The starting design is an antibody Fv modelled against a CSD domain-containing protein from Mycobacterium. Every structure and binding effect described here is a computed prediction, not a measurement.

Target: MPLRYGTIRWFDGEHGYGFVQPADDGLDLFVDVSELVDPPAAGLEPGQPVSYHLDGTRHWPTAVSVHAL

Starting design: VH: QVQLQESGPGLVKPSETLSLTCTVSGYSEWDIDLDGWIRQPPGKGLEWIGSIFSTGSRNYNPSLKTRVTISVDTSKNQFSLKLSSVTAADTAVYYCARLDLSSLFKRIKDKDAREIWGQGTMVTVSS VL: QSALTQPPSASGSPGQSVTISCTGTSSDVGEYNSVSWYQQHPGKAPKLMIYENSKRPSGVPDRFSGSKSGNTASLTVSGLQAEDEADYYCSSFDEDRAYVFGGGTKLTVL

Here is the predicted structure of the unmutated complex.
Amino acid sequence: MPLRYGTIRWFDGEHGYGFVQPADDGLDLFVDVSELVDPPAAGLEPGQPVSYHLDGTRHWPTAVSVHAL
Amino acid sequence: QVQLQESGPGLVKPSETLSLTCTVSGYSEWDIDLDGWIRQPPGKGLEWIGSIFSTGSRNYNPSLKTRVTISVDTSKNQFSLKLSSVTAADTAVYYCARLDLSSLFKRIKDKDAREIWGQGTMVTVSS
Amino acid sequence: QSALTQPPSASGSPGQSVTISCTGTSSDVGEYNSVSWYQQHPGKAPKLMIYENSKRPSGVPDRFSGSKSGNTASLTVSGLQAEDEADYYCSSFDEDRAYVFGGGTKLTVL
């Protein structure tokens, strides 16, 4: 899967999901809490830089293996 | 269940803006919705115009991006399409659709995929 | 031209099986892509028949099956019935072109 970069649009720690805004201004991507790798203890704030892999195998594309940078 | 209905003018003059509204009725308890517009010129295939997540994120067909705006009015359970500077090439049946993307949650297993489409509305661009 | 290539027509007799192809590239019908299939009867909106290459939504008969190999997705309709006569479209997400459809296949039941 291709490695990509972006920022957290927002992340809802209570419901365990959020969205990544790609650096290339593409489609915002759904991210499930299980795909966060070593997330900050305080959670993810809007604007947090991340790396991720684009997963195109789902019904709609998602971000997986998300690392806070 | 959930129903979608397109509304708007069926005739638009060249160079003007095509404006359509999709009204969503019935109860939807879906966690993540993707609302979109698709068109089909007479006797031709389907073309995706653009989509908007329930969270406000938009994505547009690159070939139409400079002319398209999709917006949501949650108070009326509606989402809309504006396509500017139309020509005869924009004559088509326009569909609105809602996709249930709750299966993207990893904690939800065996979630059924559901898509609801409107009946479509014909828009003719003619002088 | 449409982004995904489908044969313009296909046919079969009641009870037979027909396979409709959808050919693209590694960027839209590849290892990391998800292909959907839609059925459209005349004058009606499309209906989702297959998603994620091979999954069926509830209410879609199991005689509709999907597969993908290389850069070609396939929809197989077994046990053909008269109501299967319709247009069929494949679709996929392409990172550069966003969501794309095939040109469509008119299935005739003889």

The heavy chain covers the target's aromatic residues W10, Y17, F19 and F30, while both chains meet the target loop from G56 to P61. Numbering is sequential along each chain, and antibody residues are marked heavy or light. Each round edits the working design, the best one so far.

## Round 1: Heavy L101G, light S34R

Problem: Heavy L101 in CDR-H3 rests against target H59 and W60. Light S34 in CDR-L1 touches target T57 and hydrogen-bonds to the G56 and R58 backbones. Can heavy L101G with light S34R be regarded as beneficial?

Solution: No, the pair is predicted to be detrimental. Glycine makes no lasting contact, arginine forms a salt bridge with target D55, and the pose shifts. Lost packing or added bulk could be responsible.

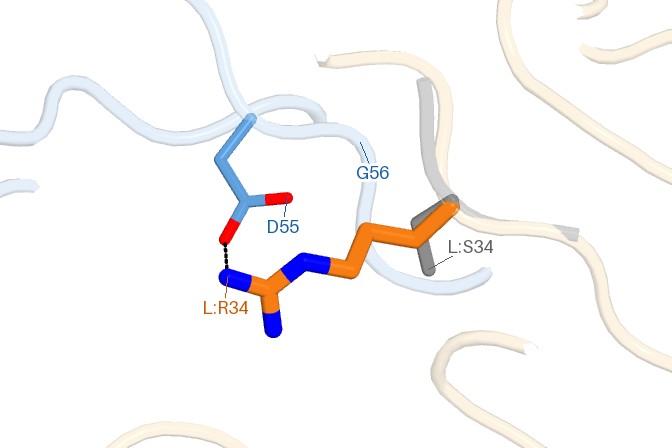
Light S34R near target D55 and G56, with the old binder overlaid on the new pose: old side chain gray, new orange, target blue. In every panel, a dashed line is a polar contact in that particular model; a bond that most other predictions lack is treated as absent in the text.

## Round 2: Light E52S and Y99W

Problem: Light E52 in CDR-L2 lies against target R58 and H59, salt-bridging the arginine. Light Y99 in CDR-L3 touches target W60. Would E52S with Y99W raise or lower predicted binding?

Solution: Lower it, most likely. Serine trades those contacts for a hydrogen bond to the target T57 backbone, and tryptophan only grazes W60. Either loss may matter.

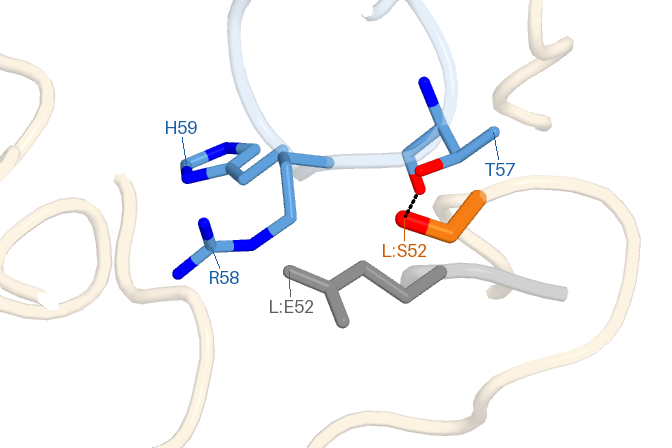
Light E52S beside target T57, R58 and H59.

## Round 3: Light E52Q

Problem: Light E52Q removes the charge that pairs with target R58. Does it compromise binding?

Solution: No, predicted binding is intact, though the working design keeps glutamate. Glutamine still lies against target R58 and H59 and bonds to the T57 backbone, suggesting that reach matters more than charge.

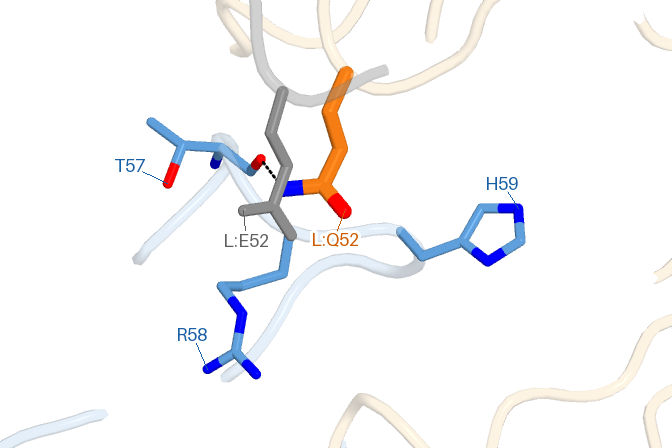
Light E52Q with target T57, R58 and H59.

## Round 4: Heavy L101I and K106H

Problem: In CDR-H3, heavy L101 contacts target H59 and W60, while heavy K106 meets target D32 and salt-bridges E35. Is L101I with K106H better, worse or the same?

Solution: About the same, by prediction, and neither is kept. Isoleucine only brushes target F30. Histidine hydrogen-bonds to E35, perhaps standing in for the salt bridge.

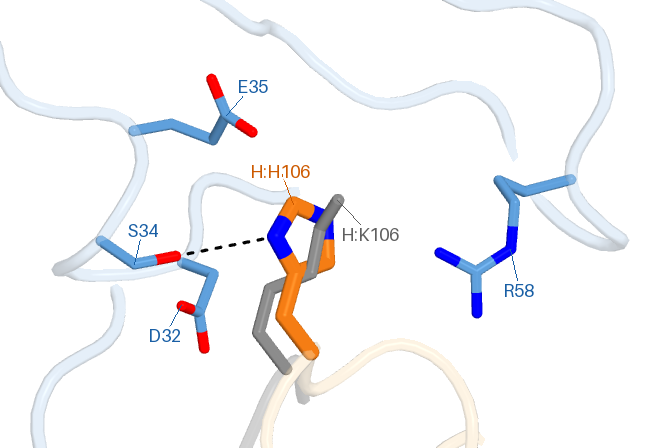
Heavy K106H among target D32, S34, E35 and R58.

## Round 5: Light Y32Q and S36A

Problem: In CDR-L1, light Y32 leans on target M1 and light S36 grazes target H59. Is Y32Q with S36A an upgrade or a downgrade?

Solution: Neither; it is a predicted sideways move and is set aside. Glutamine still reaches M1, and alanine gives up a contact that was probably marginal.

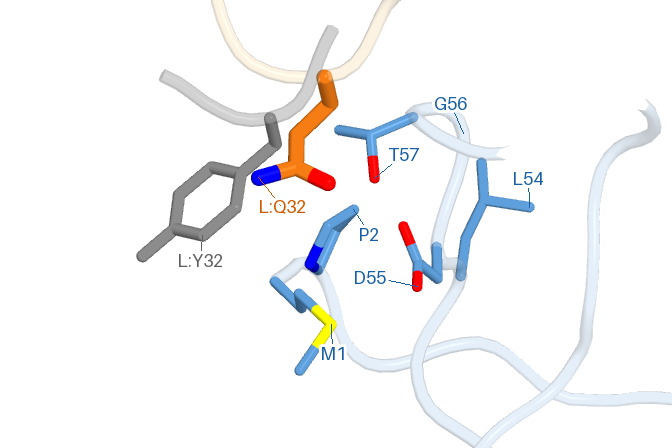
Light Y32Q near target M1, P2 and L54 through T57.

## Round 6: Heavy L34K, light S34H

Problem: Heavy L34 in CDR-H1 touches target W60, and light S34 bonds to the target loop's backbone. How would you characterise heavy L34K with light S34H?

Solution: Unfavourable: modelled binding suffers. Lysine still meets target W60 and histidine lies along T57 to H59, so the contacts offer no clear explanation. Burying lysine's charge is one possible cost.

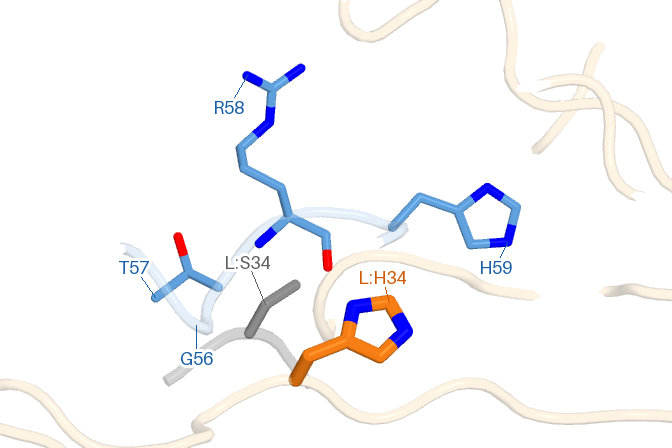
Light S34H alongside target G56 through H59.

## Round 7: Heavy I32L and T55G

Problem: Heavy I32 in CDR-H1 sits against target Y17, F19 and F30, and heavy T55 in CDR-H2 against target W10 and F19. Can I32L with T55G be considered beneficial?

Solution: Yes, the pair is predicted to help, and both edits enter the working design. Leucine contacts target Y17 and F30, while glycine skims W10. Heavy N59 gains a bond to the target D28 backbone, and light A98 reaches target L27. The interface may settle more comfortably, but neither edit can be credited alone.

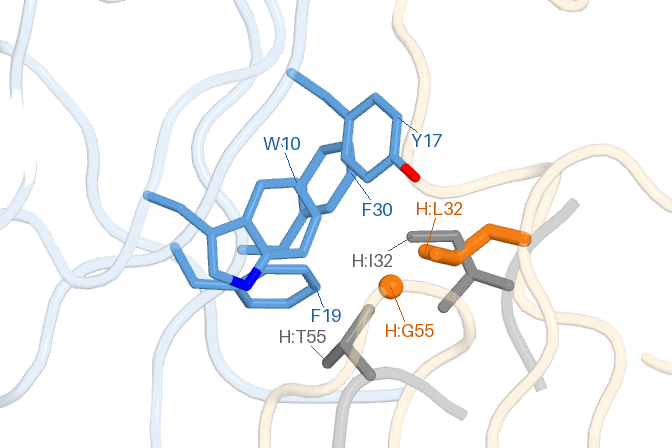
Heavy I32L and T55G with target W10, Y17, F19 and F30.

## Round 8: Light Y32W

Problem: Light Y32 touches target M1. Would Y32W be expected to raise or lower binding?

Solution: Neither; predicted binding is essentially unchanged, so tyrosine stays. Tryptophan also reaches target P2, but extra contact at the chain's end may be worth little.

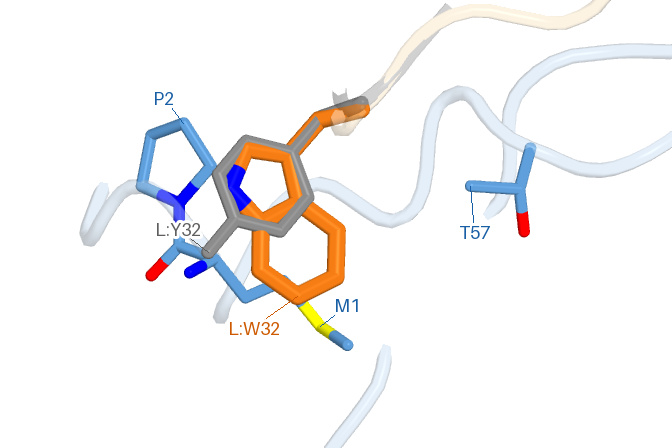
Light Y32W near target M1, P2 and T57.

## Round 9: Heavy S51H and E115R

Problem: Heavy S51 in CDR-H2 grazes target W60, and heavy E115 in CDR-H3 hydrogen-bonds to target H59. Does S51H with E115R compromise binding?

Solution: Yes, predicted binding is compromised. Histidine finds no stable partner, arginine bonds to the target H59 backbone, and heavy L101 loses H59. Larger side chains may disturb the fit around this loop.

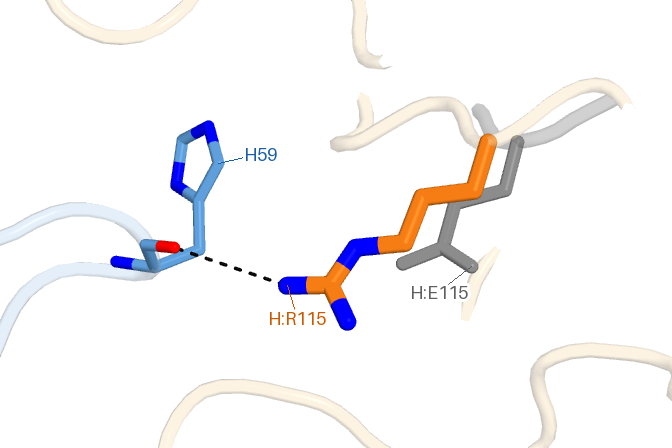
Heavy E115R beside target H59.

## Round 10: Heavy G55L

Problem: Heavy G55 lightly brushes target W10. Is G55L better, worse or the same?

Solution: The same in the model, so glycine stays. Leucine settles against target W10 and Y17, suggesting room for a side chain but little need for one.

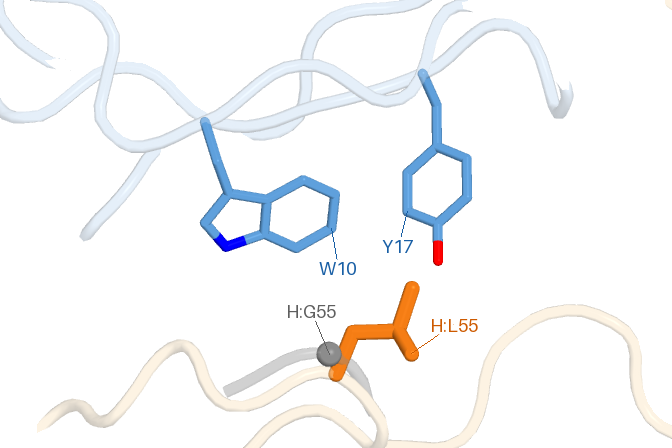
Heavy G55L with target W10 and Y17.

## Round 11: Light Y32L and F93V

Problem: Light Y32 contacts target M1, and light F93 in CDR-L3 spans target L27 and P61. Is Y32L with F93V an upgrade or a downgrade?

Solution: A predicted downgrade. Leucine makes only glancing contacts, and valine keeps P61 but loses L27. The smaller side chains probably leave gaps.

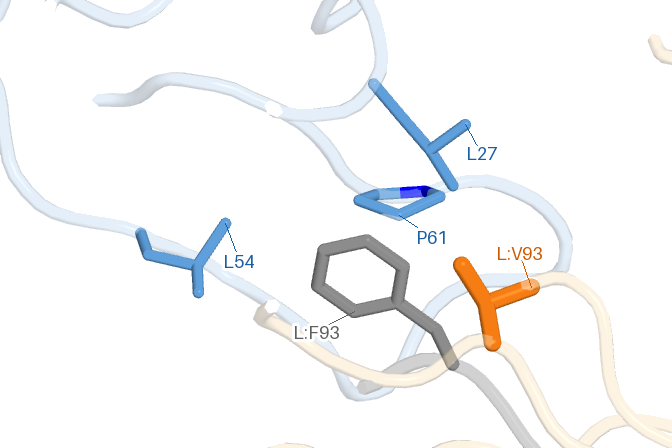
Light F93V among target L27, L54 and P61.

## Round 12: Heavy G55N and G56T

Problem: In CDR-H2, heavy G55 skims target W10 and heavy G56 has no consistent contact. What is the effect of G55N with G56T?

Solution: Neutral: computed binding is about level, and both glycines stay. Asparagine finds no partner, while threonine touches and hydrogen-bonds to W10, perhaps only replacing a bond to water.

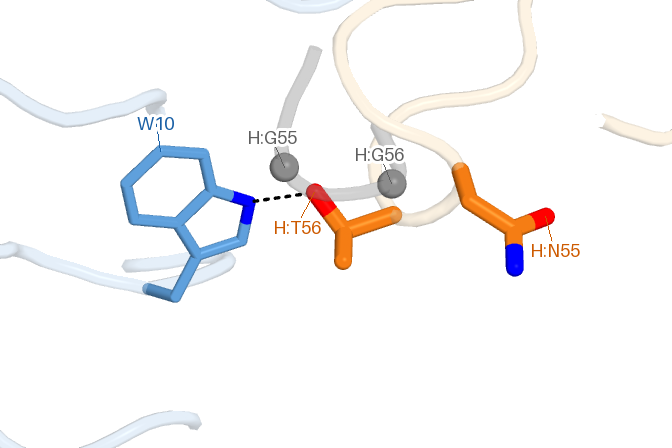
Heavy G55N and G56T beside target W10.

## Round 13: Light N33D

Problem: Light N33 in CDR-L1 only grazes target G56 and T57. Can N33D be regarded as beneficial?

Solution: Yes, it is predicted to be beneficial and joins the working design. Light D33 takes over from light S34 in bonding backbone to backbone with target G56. Light Y32 moves from target M1 to L54 and P61. Since the bond uses backbone atoms, aspartate probably helps by repositioning CDR-L1.

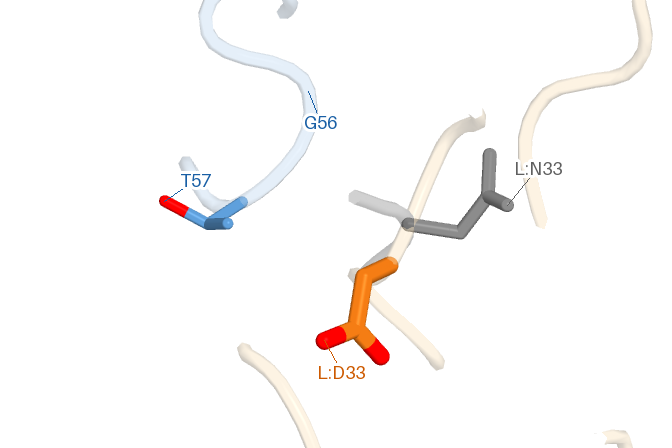
Light N33D with target G56 and T57.

## Round 14: Light F93I

Problem: Light F93 now nestles against target L27, H59, W60 and P61. Would F93I raise or lower predicted binding?

Solution: Lower it, and by a lot. Isoleucine keeps L27 and P61 but loses H59 and W60. Hydrophobicity alone seems insufficient without the ring's breadth.

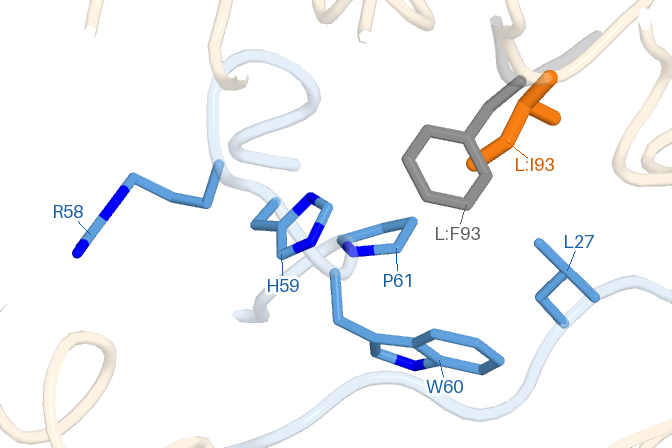
Light F93I near target L27 and R58 through P61.

## Round 15: Light D33Q and E52D

Problem: Light D33 bonds to target G56, and light E52 engages target R58 and H59. Does D33Q with E52D compromise binding?

Solution: Yes, predicted binding is severely compromised. The G56 bond reverts to light S34, and light Y32 returns to target M1. The shorter light D52 loses the salt bridge and its packing against target H59. Both edits plausibly contribute.

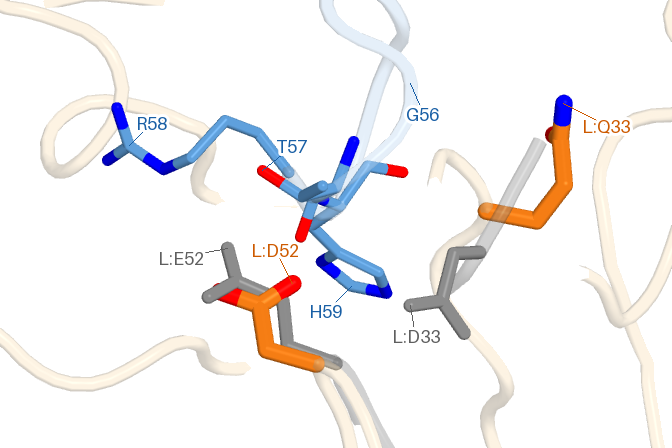
Light D33Q and E52D along target G56 through H59.

## Round 16: Light Y32E

Problem: Light Y32 rests on target L54 and P61. Is Y32E better, worse or the same?

Solution: Worse, by prediction. Glutamate holds no contact, and light D33 loses its bond to target G56. A charged group probably suits this hydrophobic patch poorly.

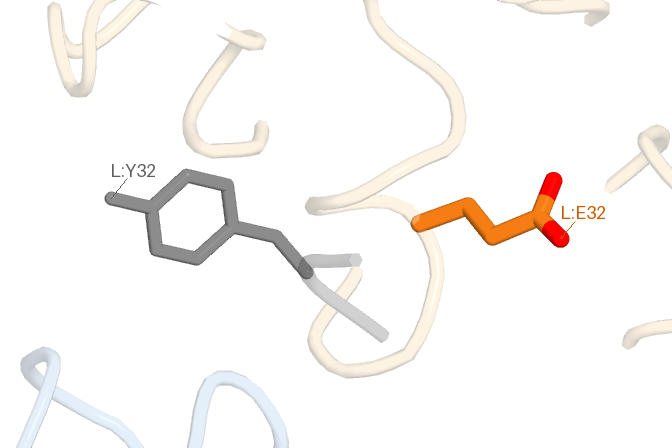
Light Y32E, with the old binder overlaid on the new pose and no target residue near enough to draw.

## Round 17: Heavy G55S

Problem: The heavy G55 backbone now hydrogen-bonds to target W10. Is G55S an upgrade or a downgrade?

Solution: Neither; the prediction is a sideways move, and glycine remains. Serine touches and bonds to W10, apparently another acceptable choice at a tolerant site.

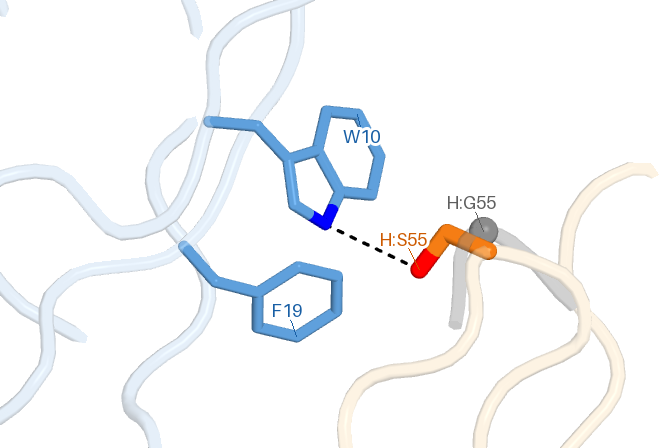
Heavy G55S beside target W10 and F19.

## Round 18: Light D33S and S34Y

Problem: Light D33 bonds to target G56, while light S34 meets target T57 and the R58 backbone. How would you characterise D33S with S34Y?

Solution: Strongly unfavourable: predicted binding falls sharply. Serine only brushes the target loop, while tyrosine takes the G56 bond and covers T57 to H59. Light Y32 leaves target L54 and P61, suggesting that the pair undoes the CDR-L1 arrangement.

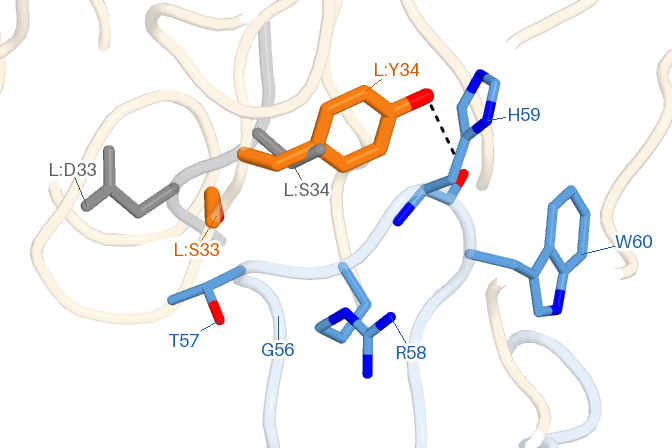
Light D33S and S34Y along target G56 through W60.

## What the target wants

The best design carries heavy I32L, heavy T55G and light N33D. Its interface is confidently modelled, and it is predicted to be far better than the start.

Final design: VH: QVQLQESGPGLVKPSETLSLTCTVSGYSEWDLDLDGWIRQPPGKGLEWIGSIFSGGSRNYNPSLKTRVTISVDTSKNQFSLKLSSVTAADTAVYYCARLDLSSLFKRIKDKDAREIWGQGTMVTVSS VL: QSALTQPPSASGSPGQSVTISCTGTSSDVGEYDSVSWYQQHPGKAPKLMIYENSKRPSGVPDRFSGSKSGNTASLTVSGLQAEDEADYYCSSFDEDRAYVFGGGTKLTVL

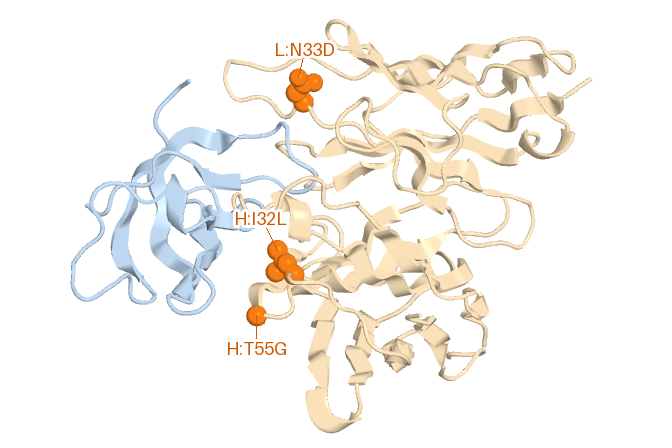
The final complex, with the target pale blue, the binder pale orange and changed side chains as orange spheres.

The predictions favour a close fit around the target's G56 to P61 loop. The clearest preferences are an aromatic ring at light 93 and aspartate at light 33. Light 52 does well with the reach of glutamate or glutamine. Light 32 accepts glutamine or tryptophan while it faces target M1, but against L54 and P61, tyrosine is preferred to glutamate.

On the target's aromatic face, the favoured design combines leucine at heavy 32 with glycine at heavy 55, though the latter position accepts several alternatives. Heavy F53, L104 and F105 supply further hydrophobic contact but remain untested.

The predictions argue against shrinking light F93 or making light 32 acidic. They also caution against bulk at light 34, shorter side chains at light 52 and replacing light D33 with glutamine or serine, although those warnings come only from paired edits.